# Fitting a helical minibinder to an aromatic sheet

How do you hold on to a surface made of aromatic rings and hydroxyl groups? Rings offer area to pack against, but a hydroxyl buried without a hydrogen-bond partner carries a cost. That is the problem posed by our target, a DUF4859 domain-containing protein from Prevotellaceae, whose site lies mostly on strands rich in tyrosine and serine.

Here is the target: MIADVRRAVAVASYVMVTNRVASSVFDFTNGGYHPMSVSHTGNFLSVYDYQRSNYLSGYLPNLFDYSTASYVNMMMSGNTINGFDYHTATYFSVTVNAGNVTIFDYQMAQYYMYSVN

And here is our starting minibinder, 76 residues long: NKKLSPAERARQIRQTERQLQRAHNYILGQYAKYKARKAANGGKAKKKDEERFARIRKRTIANMAKLDARLARLKQ

Predicted structure:
């Protein structure tokens, strides 16, 4: 996943698992806060990244990333999400523990950590 | 939003949320048309089709950002 998409996926994962709203995400890779806006109505989820002016939104489990014009599939089971990024044709997995989100990105073969607020 | 009753505020929130969903459904419809034209052209998008979809994407993002700002105000 592109770093911008991965941050939006972290926020989407948090909202899916916790059913809470979010207004920012801290990315431990760059040490920065990224303001976000979230809408969650029934099965529709929308994540807006103010810094990039881009959306990740759609009807779960199929989200559309506006910057890459590609789908992101996100299948939740408990506090985990198994996903597929159609832009890179690679899998990812997410674990959500309260405000802490960990993503394993199979494209990068790395763990990425986030704190969602 | 101080001038709105709780019922009026809730109605405007729901209406704005529906407008966001309509904007999303619109861009997915345009994406499907773009994909179909690309497939009909041997898997290569014509430059004018790429530019048209890019303009639609930019306008849709701007519209949705305004709707999100309105939701933030209504939910305060």
């Amino acid at each position: 996943m592109i770093a911008d998409v991965r941050r939006a996926v972290a926020v989407a994962s948090y909202v899916m698992v916790t059913n809470r709203v979010a207004s920012s995400v801290f990315d431990f890779t760059n040490g920065g806060y990224h303001p976000m806006s979230v809408s969650h109505t029934g099965n529709f989820l929308s994540v807006y990244d103010y810094q990039r002016s881009n959306y990740l939104s759609g009807y779960l489990p199929n989200l559309f990333d506006y910057s890459t014009a590609s789908y992101v599939n996100m299948m939740m089971s408990g506090n985990t999400i198994n996903g597929f990024d159609y832009h890179t044709a690679t899998y990812f997995s997410v674990t959500v523990n309260a405000g802490n989100v960990t993503i394993f990105d199979y494209q990068m073969a790395q763990y990425y950590m986030y704190s969602v607020n | 939003n101080k001038k709105l009753s709780p019922a009026e505020r809730a109605r405007q929130i729901r209406q704005t949320e529906r407008q966001l969903q309509r904007a999303h459904n619109y861009i997915l419809g345009q994406y499907a048309k773009y994909k179909a034209r690309k497939a009909a052209n041997g898997g290569k998008a014509k430059k004018k089709d790429e530019e048209r979809f890019a303009r639609i994407r930019k306008r849709t993002i701007a519209n949705m950002a305004k709707l999100d700002a309105r939701l933030a105000r209504l939910k305060q």

Every structure and binding outcome we discuss is computed, and none is measured. Each step makes one mutation in the parent, meaning the best design so far.

## Helix 2 at position 65

We begin with A65→R. If tested, it should come out far ahead of the starting design. That design has no reliable placement on the target, whereas now binder R65 lies against target Y48, Y50 and Y55, hydrogen-bonding to Y50 and, through its own backbone, to Y55. Arginine's long chain and flat, charged tip suit aromatic rings, which may help this otherwise unsettled binder find its place. We carry R65 forward.

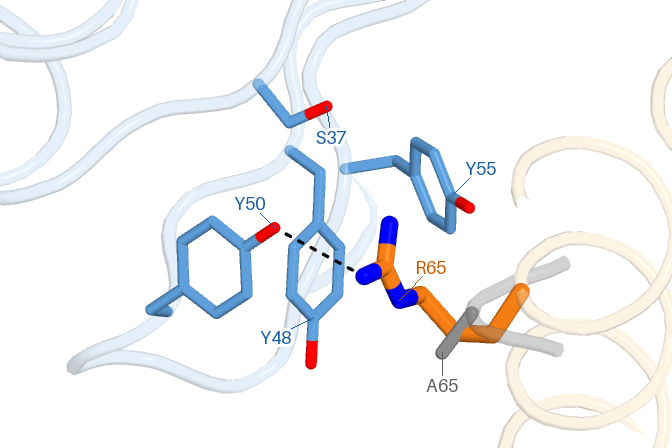
A65→R, with the old side chain in gray, the new one in orange, and target Y48, Y50 and Y55 in blue. Here and below, any dashes link polar atoms that lie close in one sampled model; the discussion ignores those that don't recur across predictions.

## Along helix 1

Carrying Y31→Q, the binder is predicted to be severely impaired relative to the parent. Binder Y31 rests on target F64 and A69 and hydrogen-bonds to the A69 backbone; with glutamine, no dependable arrangement emerges. Glutamine can form hydrogen bonds too, but presumably lacks the reach and broad face of the ring.

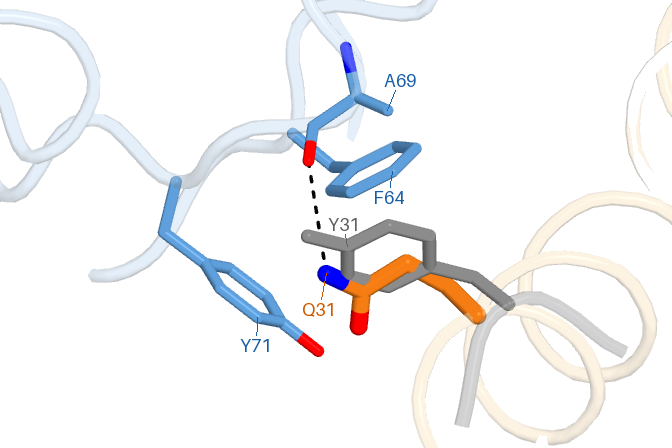
Y31→Q beside target F64, A69 and Y71.

The model says L20→K greatly strengthens the interface. Binder L20 touches target F44, and lysine trades that contact for hydrogen bonds to target S39 and S46. An amine on a flexible chain seems well matched to these hydroxyls. Elsewhere, binder Y31 picks up target Y71, while binder R65 lets go of target Y50. K20 joins the parent.

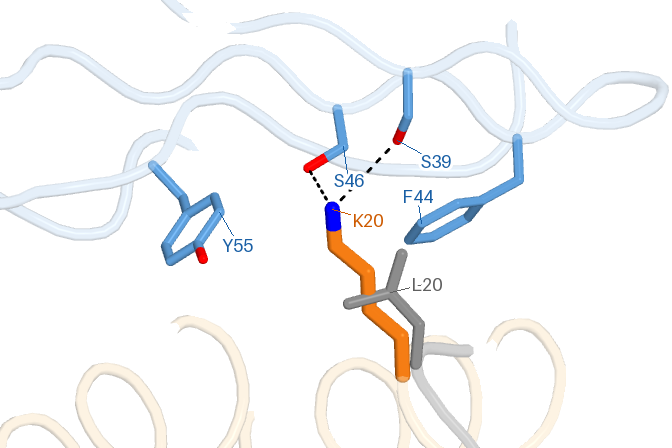
L20→K among target S39, F44, S46 and Y55.

Next door, the predicted effect of Q21→M on binding is about neutral. Both side chains lie against target F44 and Y59. Methionine gives up the hydrogen bond to Y59 but reaches target T41, so the loss and gain may cancel. We stay with Q21.

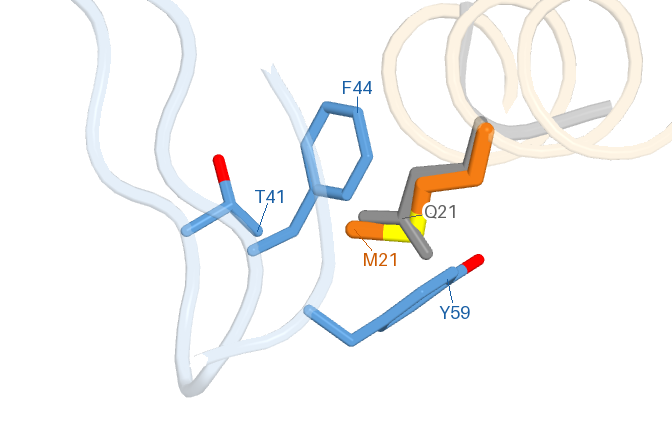
Q21→M with target T41, F44 and Y59.

## Around target F64, Y66 and A69

As for R57→K, on helix 2, we expect the binder to end up binding about as well as before. Lysine preserves arginine's hydrogen bond to the backbone of target Y66, a loop residue, and also leans against it. Either long, positive donor apparently serves, and the parent keeps R57.

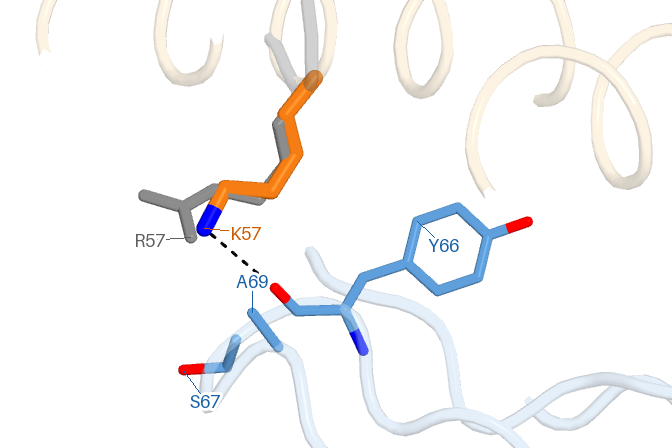
R57→K near target Y66, S67 and A69.

Computationally, the binder carrying H24→F compares very unfavorably with the parent. Binder H24, on helix 1, nestles among target F44, S57, G58, Y59 and Y66, with a hydrogen bond to Y66. Phenylalanine keeps those neighbors and adds target F64, but has no ring nitrogen to make the bond. Extra packing seems a poor substitute.

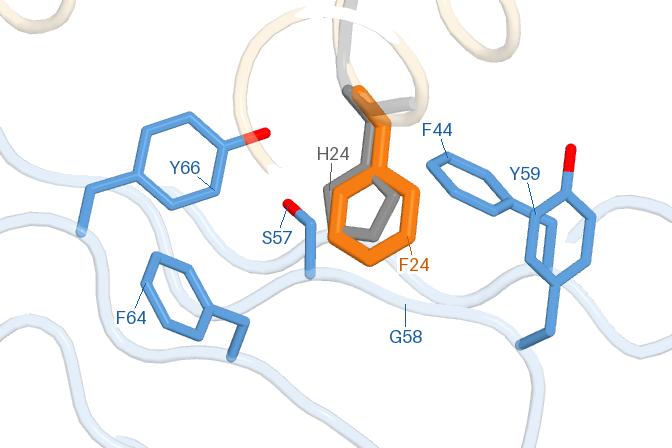
H24→F amid target F44, S57, G58, Y59, F64 and Y66.

If F53→I is tested, it should come out roughly level with the parent. Binder F53, on helix 2, touches target A69, while isoleucine makes no lasting contact. Meanwhile binder R65 regains target Y50, and binder Y31 loses target Y71. The ring appears dispensable in this parent, though we retain it.

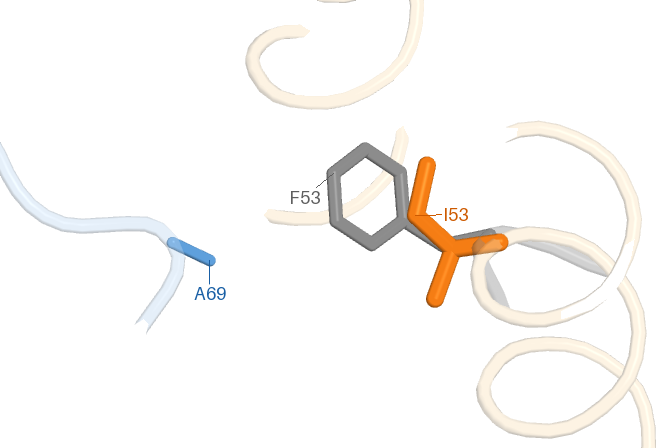
F53→I next to target A69.

Carrying Y31→E, the binder is expected to bind far more weakly than the parent. Tyrosine's packing with target F64, A69 and Y71 and its bond to the A69 backbone give way to a complex the model cannot place with confidence. Losing the ring probably hurts, and a negative charge among these nonpolar surfaces may add to the cost.

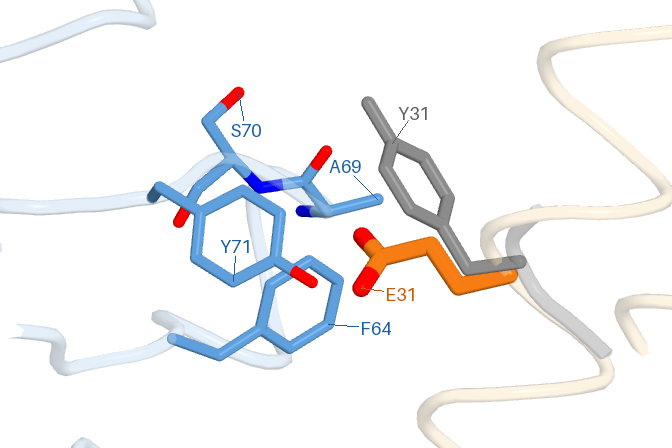
Y31→E, laid onto the parent's pose, with target F64, A69, S70 and Y71.

The model says Y31→I sharply weakens the interface. Isoleucine still meets target F64 and A69, but loses target Y71 and the hydrogen bond, although binder K35 now bonds to the A69 backbone. Hydrophobicity alone looks insufficient: tyrosine offers a ring and a hydroxyl together. Y31 stays.

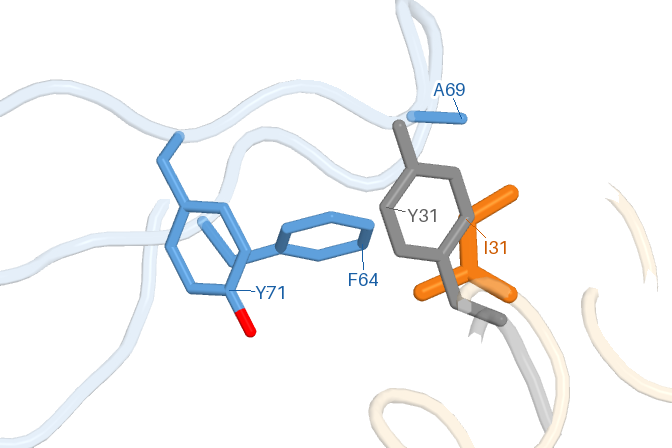
Y31→I facing target F64, A69 and Y71.

The computed effect of H24→I on binding is strongly negative. Histidine spans the site from target F44 to Y66, while the isoleucine variant has no trustworthy placement. A branched hydrocarbon offers neither a flat ring nor a hydrogen bond, and either loss could matter.

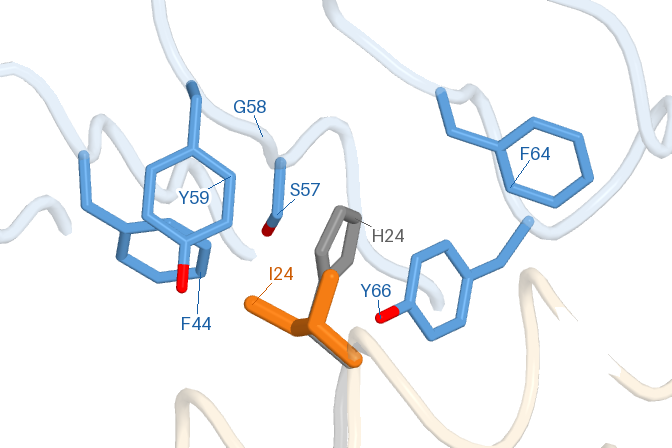
H24→I, superimposed on the parent's pose, with target F44, S57, G58, Y59, F64 and Y66.

As for R57→L, the binder ends up with worse predicted binding. Leucine rests against target Y66 but cannot donate arginine's hydrogen bond to that backbone. A new contact between binder I27 and target F64 apparently fails to compensate. Recall that lysine keeps the bond and holds level.

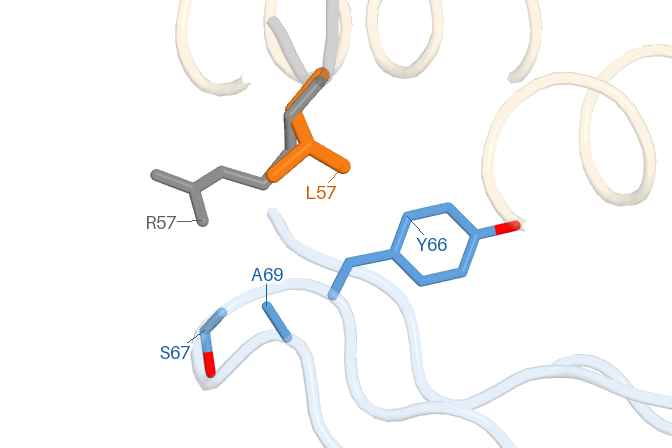
R57→L alongside target Y66, S67 and A69.

## Helix 2 over target Y48 and Y55

Computationally, the binder carrying R65→L compares unfavorably with the parent. Yet leucine, like arginine, contacts target Y48 and Y55 and bonds to Y55 through its backbone. The contacts do not explain this result, and we keep R65.

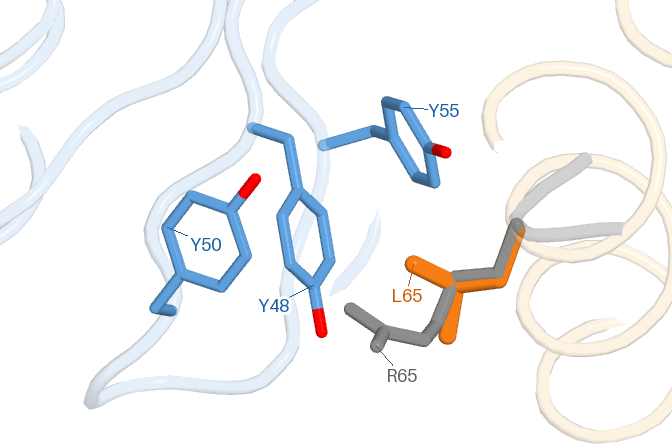
R65→L against target Y48, Y50 and Y55.

If I61→H is tested, it should fall far behind the parent. Binder I61 bridges target Y55 and Y66. Histidine keeps Y55 but exchanges Y66 for target Y48 and S53, bonding to the S53 backbone. Binder R57 gains target A69 and binder T60 gains target Y66, but binder H24 loses target S57 and Y66, hydrogen bond included. The damage may therefore lie partly on the other helix. I61 stays.

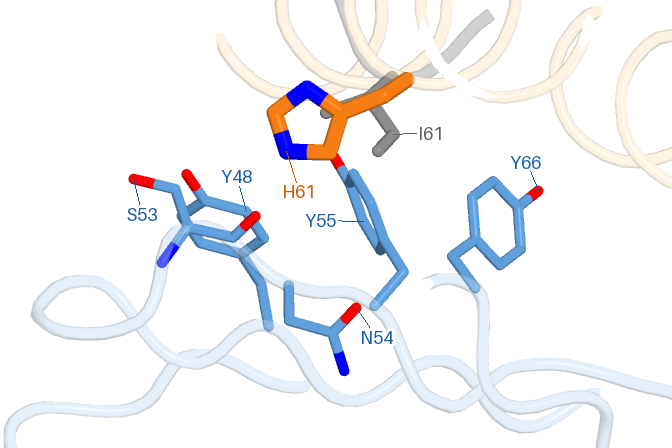
I61→H among target Y48, S53, N54, Y55 and Y66.

## Both helices at target Y66

Carrying R57→W, the binder is heavily impaired in modelled binding. Tryptophan touches target Y66 without making arginine's bond to its backbone. Binder H24, Y31 and I61 also lose target Y59, Y71 and Y55, respectively, suggesting that the bulky ring disturbs how both helices sit. We keep R57.

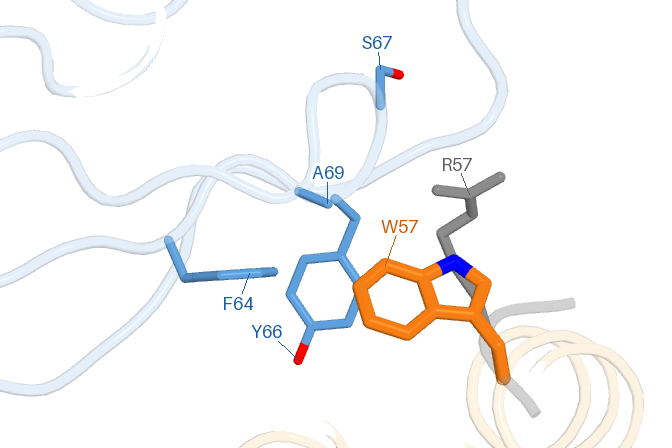
R57→W beside target F64, Y66, S67 and A69.

The model says I27→T, on helix 1, strengthens the interface. Both side chains contact target Y66, so the visible difference lies elsewhere: binder F53 and R57 now reach target F64, and R57 also meets target A69. Perhaps the smaller threonine lets helix 2 settle closer. We carry T27 forward.

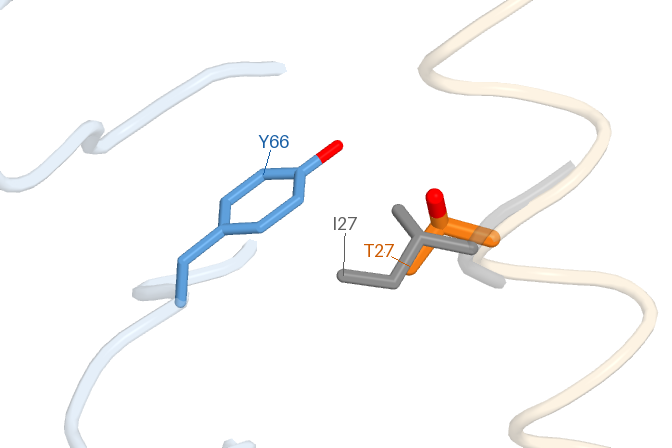
I27→T next to target Y66.

The expected effect of H24→L on binding is strongly negative. Leucine retains all of histidine's packing partners but loses the hydrogen bond to target Y66, and binder Q21 loses its bond to target Y59. Like phenylalanine and isoleucine, it points to a need for histidine's polar ring.

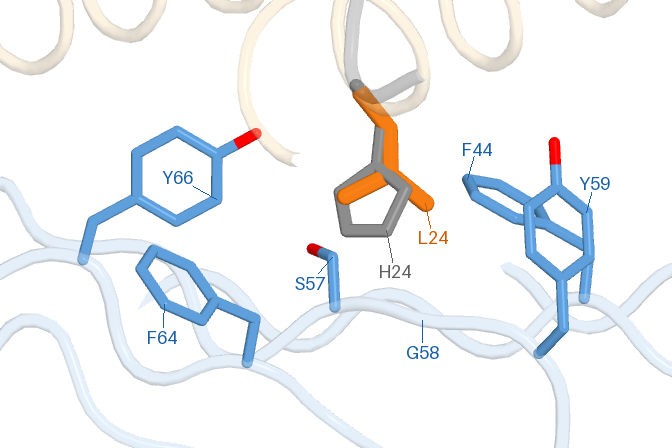
H24→L surrounded by target F44, S57, G58, Y59, F64 and Y66.

## Binder position 65 and target Y55

As for R65→A, the binder is predicted to end up binding about as well as before. Alanine loses the packing against target Y48 and Y55 but keeps the backbone hydrogen bond to Y55. Why is undoing our first mutation so cheap? Plausibly, with K20 and T27 present, the binder no longer needs arginine to settle, though that leaves leucine's earlier penalty unexplained. The parent keeps R65.

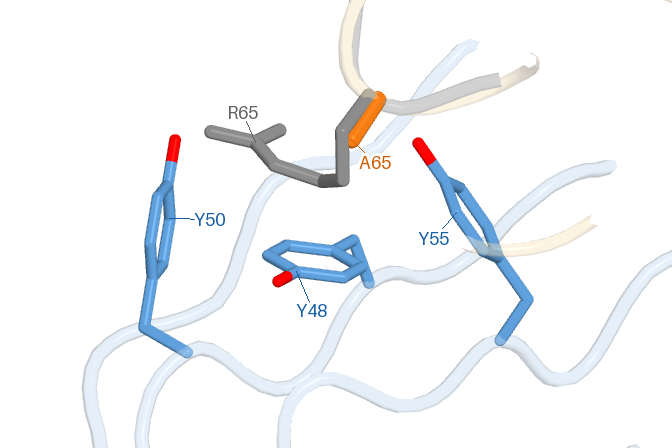
R65→A with target Y48, Y50 and Y55.

## The whole interface

Our best design combines A65→R, L20→K and I27→T. It has a confidently modelled interface and is predicted to bind far better than the start.

Its sequence is: NKKLSPAERARQIRQTERQKQRAHNYTLGQYAKYKARKAANGGKAKKKDEERFARIRKRTIANMRKLDARLARLKQ

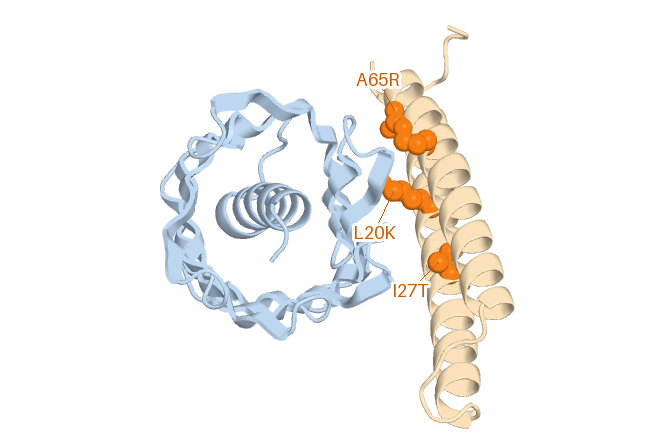
The final complex, with the target in pale blue, the binder in pale orange, and side chains that differ from the start as orange spheres.

So what does this target want? On binder helix 1, the predictions favor rings that both pack and hydrogen-bond: H24, bonding to target Y66, and Y31, lying on target F64 and Y71 while bonding to the target's A69 backbone. They also favor lysine at binder position 20, reaching target S39 and S46, and the small threonine at 27.

On binder helix 2, they favor a long, positive donor at 57 for the target's Y66 backbone, and nonpolar I61 between target Y55 and Y66. Arginine at binder position 65 helps greatly at first, though alanine matches it later. Binder positions 21 and 53 tolerate the replacements tried.

The predictions argue against purely nonpolar side chains at binder position 24, giving up tyrosine at 31, leucine or tryptophan at 57, histidine at 61 and leucine at 65. Aromatic as this surface is, they favor packing that comes with well-placed hydrogen bonds.